The binder covered a patch of YhcF, a DNA-binding transcriptional regulator of the GntR family, made up of the target's N-terminal strand and the end of a nearby helix. The strand offered backbone groups for hydrogen bonding, while the helix presented both hydrophobic and polar side chains. The binder was a 125-residue nanobody, numbered here sequentially along its chain rather than by an antibody scheme.

Target sequence: MTLTITLTDGASPSEEIEHQIREEITSGRLGVGTRLPSVRQLAADVGVAAGTVAKAYKRLEADGTVVTSGRGGTRVGERHGAAAQTVVARARELVRAARTEGADLDEAVRVLRAVWDD

Starting nanobody: DVQLVESGGGLVQPGGSLRLSCAASGRTSSLRTMGWFRQAPGKAREFVVAILLSGTTNDAVSLEGRFTISRDNAKNTVYLQINSLRPEDTAVYYCASAPRYIFSNSGYESDYDYWGQGTLVTVSS

Predicted starting complex, target first:
């Protein structure tokens, strides 16, 4: 697990924490099912109130970016990651097929656009 | 902006112990995460352990708890206690710091901004 938090003066810490966790998930540094630090632990480690971290986690939970269970804590959500993983898996198949046929990126994109409208 | 100076390296016998120190100077905001890496002869530099300002530690999974990190925030100094030393622990040990709070057991060199010159630990075979 790799999570990196930078807090700046004058910015909302809750929004910074939410944004940076979302970025780590989007970039793949936090994979699906990865456990985040507890609210209390993260708050203590970065020097903010627990409510600040709880607010960030609630916002991430609201759209399925993370999920919380009583025993498992807060983890990177499968709904957000699962949908993206399916699309990524199919995109990798397209890229592989295109390269086998000698197509470049522009040609692959043109095929994708054509199929999209079917 | 930050200078890191390691000390405490030397020659030790297998089974022995050694305590390394890393004295830091510079802005406290650049020392939010401090850690130790090591580079054995002929190998890539690898993550050992890191510690946050809070005292929370992140250890490399493979080190079996033989490496204990601590920090004295008043002195801006980080320590690495190495116990039950083995010949494979022979390496140059580097102190590193970052202005970010890093929660990682798979520490990457690119996450750390500042580096010391290293201190050599040799474990006789």
């Amino acid at each position: 697990m790799t999570l990196t938090i930078t807090l700046t003066d004058g910015a909302s810490p809750s929004e910074e924490i939410e944004h940076q966790i979302r970025e780590e998930i989007t970039s793949g540094r936090l994979g699906v099912g990865t456990r985040l630090p507890s609210v209390r632990q993260l708050a203590a480690d970065v020097g903010v109130a627990a409510g600040t971290v709880a607010k960030a986690y609630k916002r991430l939970e609201a759209d399925g970016t993370v999920v919380t269970s009583g025993r498992g804590g807060t983890r990177v959500g499968e709904r957000h990651g699962a949908a993206a993983q399916t699309v990524v898996a199919r995109a990798r198949e397209l890229v592989r097929a295109a390269r086998t046929e000698g197509a470049d990126l522009d040609e692959a994109v043109r095929v994708l656009r054509a199929v999209w409208d079917d | 902006d930050v200078q890191l100076v390691e000390s405490g390296g030397g020659l030790v016998q297998p089974g022995g112990s050694l305590r390394l120190s890393c004295a830091a100077s510079g802005r406290t905001s650049s020392l939010r995460t401090m850690g130790w890496f090591r580079q054995a002869p002929g190998k890539a530099r690898e993550f050992v352990v890191a510690i946050l300002l809070s005292g929370t530690t992140n250890d490399a999974v493979s080190l079996e708890g033989r490496f204990t990190i601590s920090r004295d925030n008043a002195k801006n100094t980080v320590y690495l206690q190495i116990n039950s030393l083995r010949p494979e622990d022979t390496a140059v040990y580097y102190c590193a710091s970052a202005p970010r709070y890093i929660f990682s057991n798979s520490g990457y060199e690119s996450d750390y901004d500042y580096w010391g010159q290293g201190t050599l630990v040799t474990v006789s075979s």

In the starting model, the binder's CDR3 loop lay along the strand, with Y101 and F103 pairing their backbones with target I5 and L3. Its CDR2 loop brought L52, S54 and T56 against target D45 on the helix. All structures and binding effects described here were computed and would need to be confirmed by experiment. Each variant was compared with the parent sequence, meaning the best design up to that point.

## Variant 1: L52Y, R100K, S106D

Together, L52Y, R100K and S106D appeared to impair predicted binding to the target. In the parent, binder L52 rested against target D45, R100 lay against target T4, and S106 grazed target T2. The variant could not be placed reliably, so its contacts were unknown. The bulkier tyrosine may have crowded the helix, but the three mutations could not be judged separately. The starting design remained the parent.

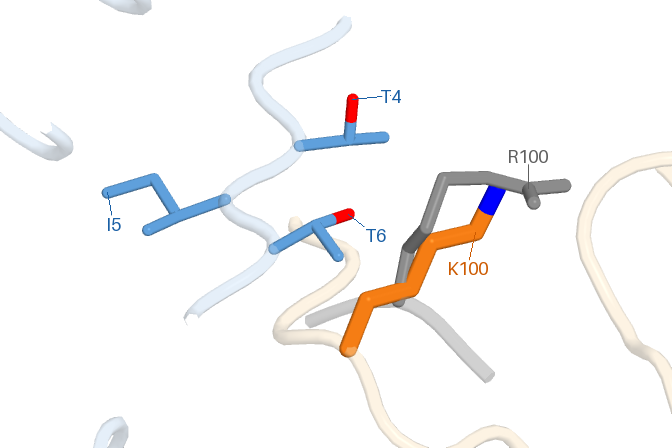
R100K beside target T4, I5 and T6, with the old side chain in gray, the new one in orange and target residues in blue. These views use one predicted model apiece and draw its polar contacts as dashes; some don't hold up in repeat predictions, and the text doesn't count them.

## Variant 2: L52N, S54R, T56I

As far as predicted binding went, the combination of L52N, S54R and T56I was strongly detrimental. All three binder positions had touched target D45. The hydroxyls of S54 and T56 had hydrogen-bonded to it, and T56 also to target Q41. No dependable model of the new complex emerged. Isoleucine has no hydroxyl and arginine is far longer than serine, so the loop plausibly lost its close polar fit. The variant was dropped.

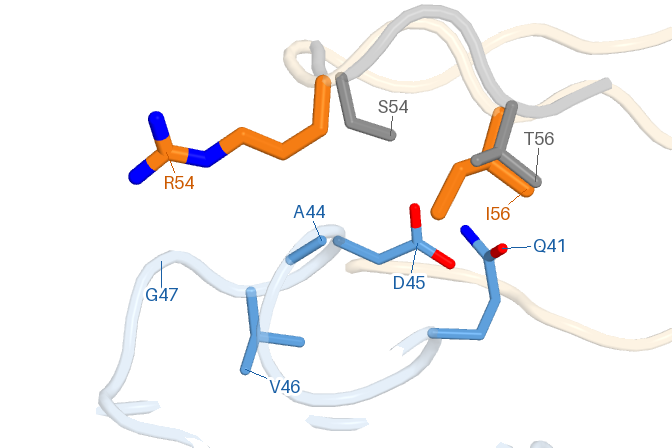
S54R and T56I near target Q41, D45 and V46, with the variant laid onto the parent's pose.

## Variant 3: S106D, G107A, Y108R

Here S106D, G107A and Y108R raised predicted binding. Binder S106 had only brushed target T2, whereas D106 hydrogen-bonded to T2 and to the backbone of target M1. A carboxylate is a good acceptor for such groups and may have helped secure the end of the strand. Binder position 107 made no lasting contact as either residue. R108 exchanged the tyrosine's faint contact with T2 for a position near target R29, a pairing of like charges that would not explain a gain.

S106D had also appeared in the unsuccessful first variant, so its worth could not be separated from that of its companions. All three mutations entered the parent sequence.

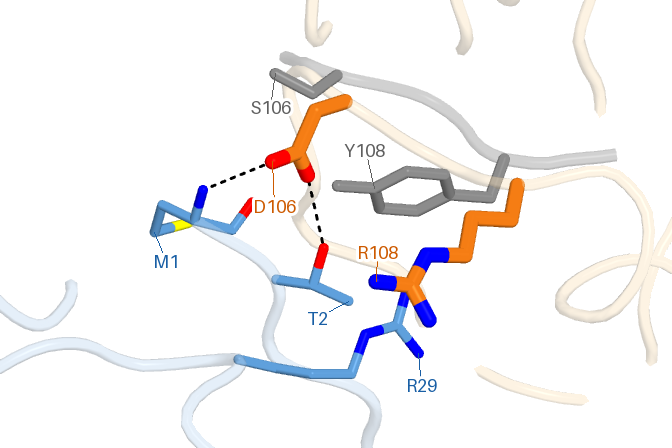
S106D and Y108R with target M1, T2 and R29.

## Variant 4: R100S, N105I, D111E

Swapped into the parent sequence, R100S, N105I and D111E sharply impaired predicted binding. Binder R100 had lain against target T4 and T6, N105 had hydrogen-bonded to the backbone of target M1, and D111 had formed a salt bridge with target R29. The variant's position on the target was uncertain. Serine lacks arginine's reach, isoleucine lacks asparagine's amide, and glutamate holds its charge farther out, so any of them might have contributed. None was kept.

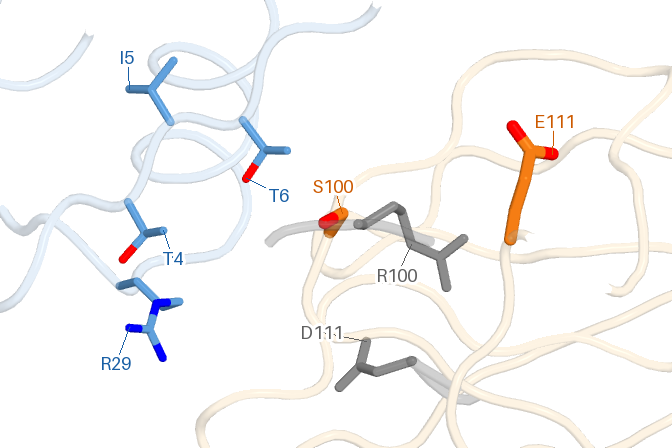
R100S and D111E with target T4, T6 and R29.

## Variant 5: L52R, S104D

L52R and S104D made the nanobody bind the target much worse in the prediction. Binder L52 had leaned on target D45, while S104 sat against target T2 and hydrogen-bonded to both T2 and the M1 backbone. Arginine might seem a natural partner for D45, but no credible binding arrangement was found. Aspartate, larger than serine and unable to donate a hydrogen bond through its charged side chain, may also have fitted poorly. The parent was retained.

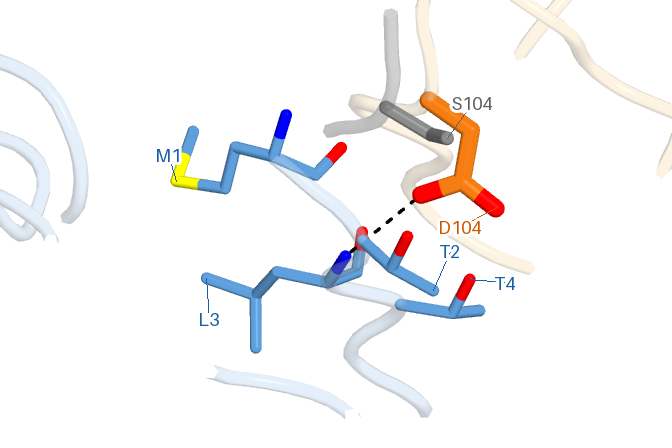
S104D beside target M1, T2 and L3.

## Variant 6: S54K, F103W

As a result of S54K and F103W, predicted affinity increased. Binder F103 had paired its backbone with target L3 and nestled among L3, L42, D45 and V46. Tryptophan preserved all of this, reached target I5 and P37 as well, and hydrogen-bonded to D45. Its larger ring and indole NH seemed well suited to a hydrophobic hollow with an acid on its rim.

Binder K54 still touched D45 but gave up the serine's hydrogen bond, and no salt bridge replaced it. Elsewhere, binder R100 lost contact with target T6, Y101 ceased to pack against target I5, and N105 and D106 now only skimmed the start of the strand. The contacts pointed to tryptophan as the likelier source of the gain, although it was not tested alone. Both mutations were carried forward.

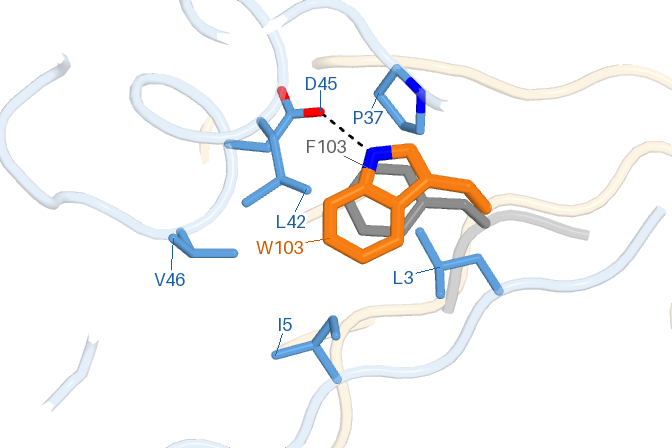
F103W among target L3, I5, P37, L42, D45 and V46.

## Variant 7: R100Q, Y101R, D106T

R100Q, Y101R and D106T appeared to impair binding severely in the model. Binder Y101 had joined the strand through a backbone hydrogen bond to target I5 while resting on D45 and V46. R100 had touched target T4, and D106 had been peripheral. The new contacts could not be established. Replacing an aromatic ring with a flexible, charged chain may have weakened this link between strand and helix. The mutations were discarded.

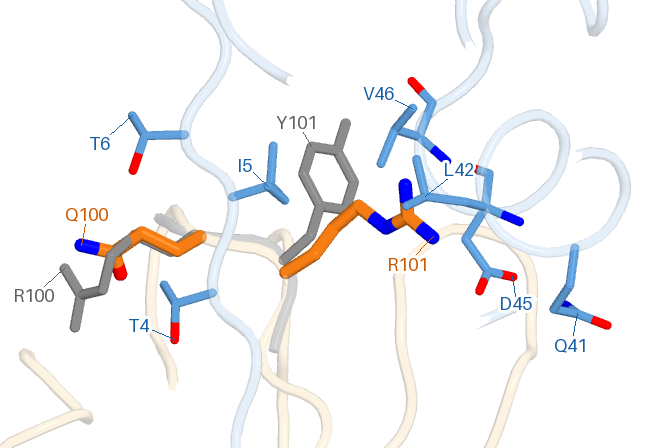
Y101R and R100Q near target T4, I5, D45 and V46, with the variant superimposed on the parent's pose.

## Variant 8: W103F, E109A

For predicted binding, W103F with E109A was highly detrimental. Binder F103 kept the backbone pairing with target L3 but lost the tryptophan's contacts with I5 and P37 and its hydrogen bond to D45. Binder Y101 settled against I5 again, evidently without compensating. Neither residue at binder position 109 touched the target consistently, which suggested that the smaller ring was responsible, though an indirect effect of E109A remained possible. The parent stood.

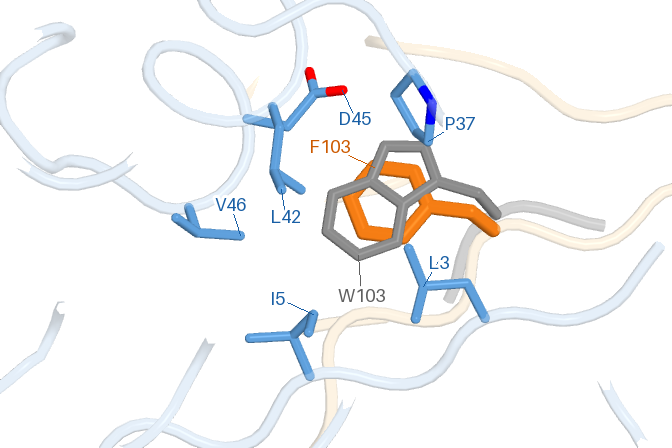
W103F with target L3, I5, P37, L42, D45 and V46.

## Variant 9: I102Q, S104Q

Here I102Q and S104Q lowered predicted binding markedly. Binder I102 had made only glancing contact with target T2, L3 and T4, whereas S104 had hydrogen-bonded to target M1 and T2. The variant found no well-defined placement. Glutamine may have been too long for the serine's close approach, and losing the β-branched isoleucine may have disfavored the loop's extended shape. Neither mutation was adopted.

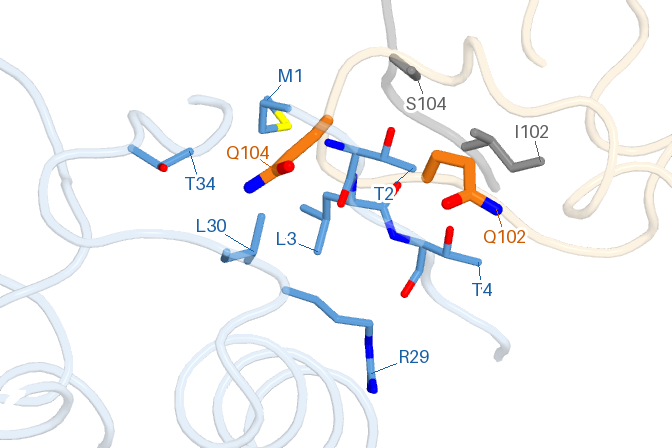
S104Q and I102Q near target M1, T2, L3 and T4, with the variant overlaid on the parent's pose.

## Variant 10: T56R, S104N, D106V

Introduced into the parent sequence, T56R, S104N and D106V greatly weakened predicted binding. Two short binder hydroxyls were removed at once: that of T56, which had bridged target Q41 and D45, and that of S104 beside target M1 and T2. D106 had contributed little direct contact. The resulting complex was too uncertain to interpret, but arginine and asparagine probably could not reproduce the hydroxyls' geometry. The parent was unchanged.

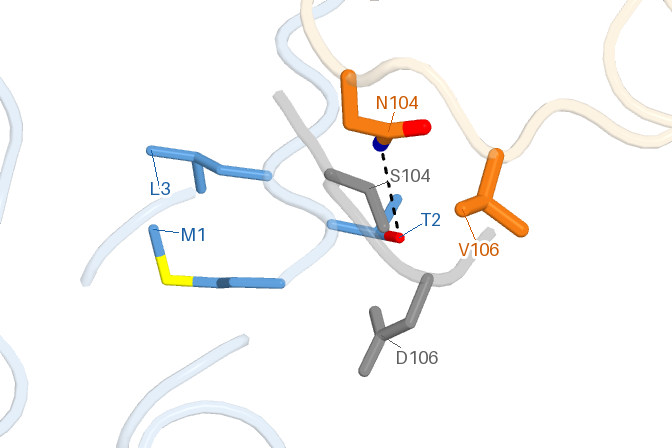
S104N and D106V beside target M1, T2 and L3.

## Variant 11: K54S, W103F, S104T

With K54S, W103F and S104T, the nanobody was predicted to bind the target far worse. Binder S54 recovered its hydrogen bond to target D45, and T104 reproduced the serine's contacts with target M1 and T2. Binder F103 touched M1 but again gave up I5, P37 and the hydrogen bond to D45, while Y101 returned to I5. Since the other two mutations preserved or added contacts, the missing indole was the most apparent cause. The variant was set aside.

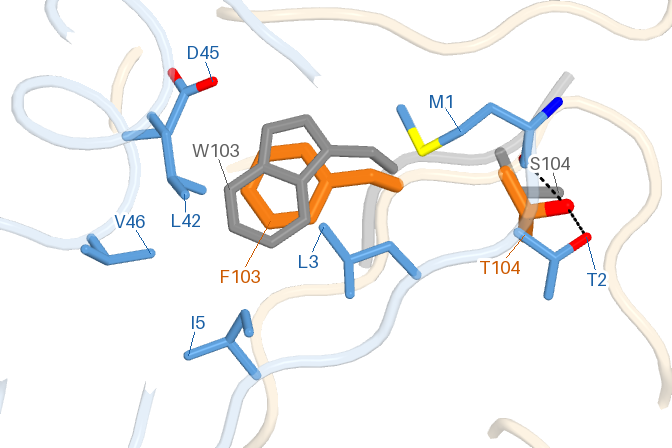
W103F and S104T with target M1, T2, L3, I5, L42 and D45.

## Variant 12: Y101T, I102L, S104G

As a result of Y101T, I102L and S104G, computed affinity fell steeply. These mutations removed the binder ring that had rested on target D45 and V46, altered a residue at the strand's margin, and deleted the hydroxyl beside target M1 and T2. No trustworthy structure of the complex was obtained. The lost side-chain contacts, together with glycine's flexibility, may have loosened the strand pairing. The parent was kept.

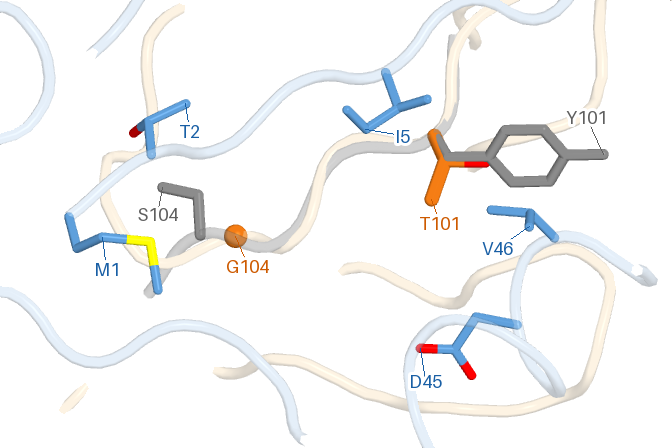
Y101T and S104G near target M1, T2, I5, D45 and V46, with the variant placed on the parent's pose.

## Variant 13: W103Y, S104G

W103Y and S104G appeared to impair predicted binding substantially. Binder Y103 retained the backbone pairing with target L3, contact with P37 and L42, and a hydrogen bond to D45, but no longer reached I5 or V46. G104 lost the serine's hydrogen bonds and merely grazed target M1. Binder T56 also stopped packing against D45, and R108 came near the like-charged target R29. A ring able to bond with D45 was thus not enough, at least alongside glycine, and the variant was rejected.

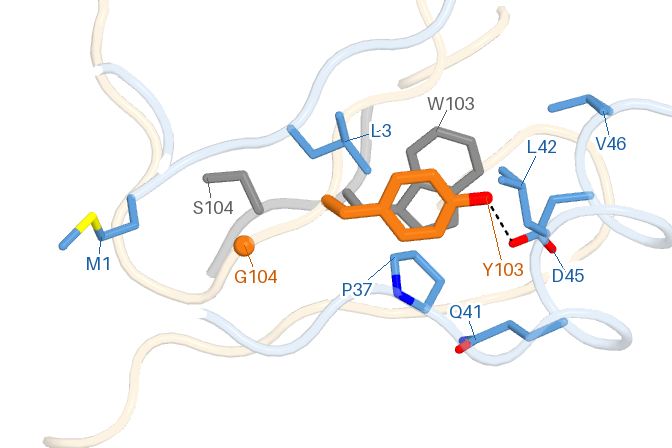
W103Y and S104G with target M1, L3, P37, L42, D45 and V46.

## Variant 14: W103I, N105E

As far as modelled binding was concerned, W103I with N105E was very detrimental. Binder I103 kept the backbone bond to target L3 but packed only against D45, leaving the hollow largely unfilled. E105, like the asparagine, scarcely met target M1. Binder K54 gained contact with target G47, but T56 lost its hydrogen bond to Q41, Y101 its contact with D45, and S104 its bond to the M1 backbone. These scattered losses suggested that the large ring had helped seat its neighbors. The parent remained in place.

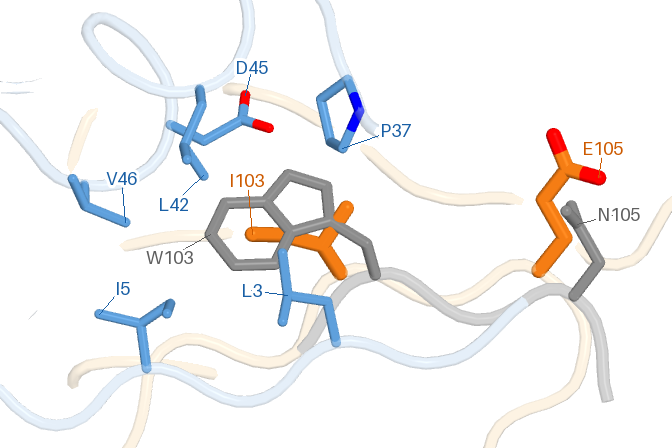
W103I among target L3, I5, P37, L42, D45 and V46.

## Variant 15: L52Q, T56D, R100K

Here L52Q, T56D and R100K lowered predicted binding by a wide margin. Binder Q52 and K100 maintained the contacts with target D45 and T4, respectively. D56 still touched target Q41, but lost the threonine's hydrogen bonds and set a negative charge beside D45. Binder R32 gained hydrogen bonds to the backbone of target D45 and V46, and K54 met target A44. Meanwhile W103 lost I5, L42 and its hydrogen bond to D45. Repulsion between the two acids may have shifted the binder and partly unseated the tryptophan. None of these mutations was retained.

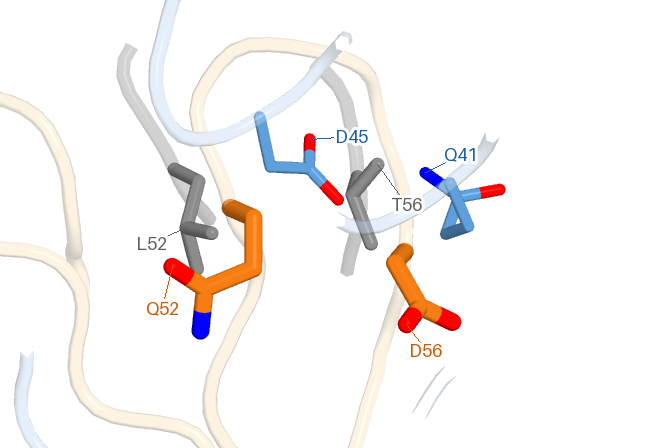
T56D and L52Q beside target Q41 and D45.

## Variant 16: T56S, W103F

Placed in the parent sequence, T56S and W103F strongly impaired computed binding. Binder S56 kept the hydrogen bonds to target Q41 and D45 but, lacking threonine's methyl group, no longer packed against D45. F103 once more lost target I5, P37 and the hydrogen bond to D45, with binder Y101 moving back onto I5. The recurrence of this pattern with different companion mutations strengthened the case for tryptophan. The parent was preserved.

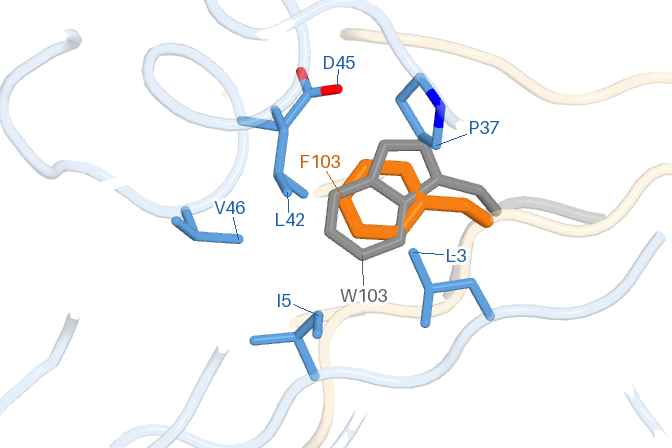
W103F beside target L3, I5, P37, L42, D45 and V46.

## Variant 17: L52Y, D106I

L52Y and D106I left the nanobody binding much worse, according to the prediction. Binder L52 had rested on target D45, and D106 had lightly touched target M1 and T2. The variant could not be positioned with any certainty. Tyrosine may have been too bulky beside the helix, or isoleucine poorly suited to the loop's edge, but no contacts were available to decide. Neither was carried forward.

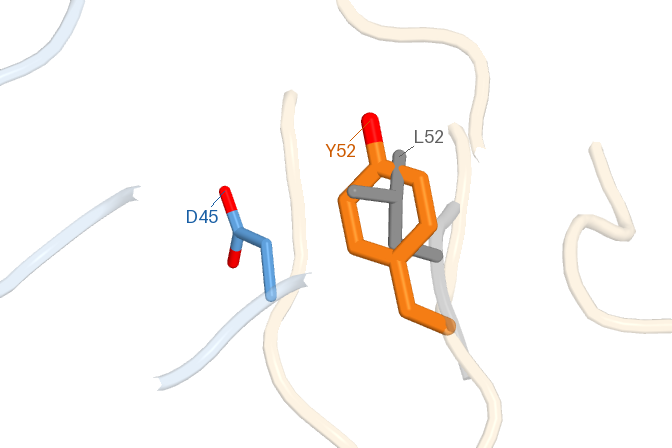
L52Y beside target D45.

## The resulting design and the target's preferences

The best design overall was variant 6, which carried S54K, F103W, S106D, G107A and Y108R. It was predicted to bind far better than the starting nanobody, and its interface was modelled with confidence.

Final nanobody: DVQLVESGGGLVQPGGSLRLSCAASGRTSSLRTMGWFRQAPGKAREFVVAILLKGTTNDAVSLEGRFTISRDNAKNTVYLQINSLRPEDTAVYYCASAPRYIWSNDARESDYDYWGQGTLVTVSS

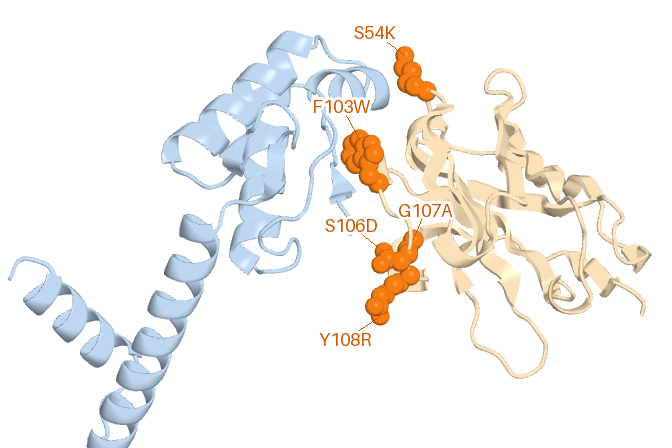
The final complex, with the target in pale blue, the binder in pale orange and side chains that differ from the start as orange spheres.

The predictions favored a CDR3 that paired with the target's strand through the backbones of binder positions 101 and 103. Tryptophan at 103 was the best-supported preference, filling the hollow formed by target L3, I5, P37, L42 and V46 while hydrogen-bonding to D45. Variants with phenylalanine, tyrosine or isoleucine in its place all fared worse. Around it, the models favored tyrosine at binder position 101 against target D45 and V46, arginine at 100 along target T4, and a small hydroxyl at 104 for target M1 and T2.

In CDR2, they favored leucine at 52 and threonine at 56, whose hydroxyl bridged target Q41 and D45, with lysine accommodated at 54. The changes to avoid were a smaller side chain at 103, an acid at 56 facing D45, and loss of the hydroxyl at 56 or 104. Arginine introduced near D45 brought no predicted benefit in any combination tried. Because every variant combined mutations, each of these preferences remained an inference.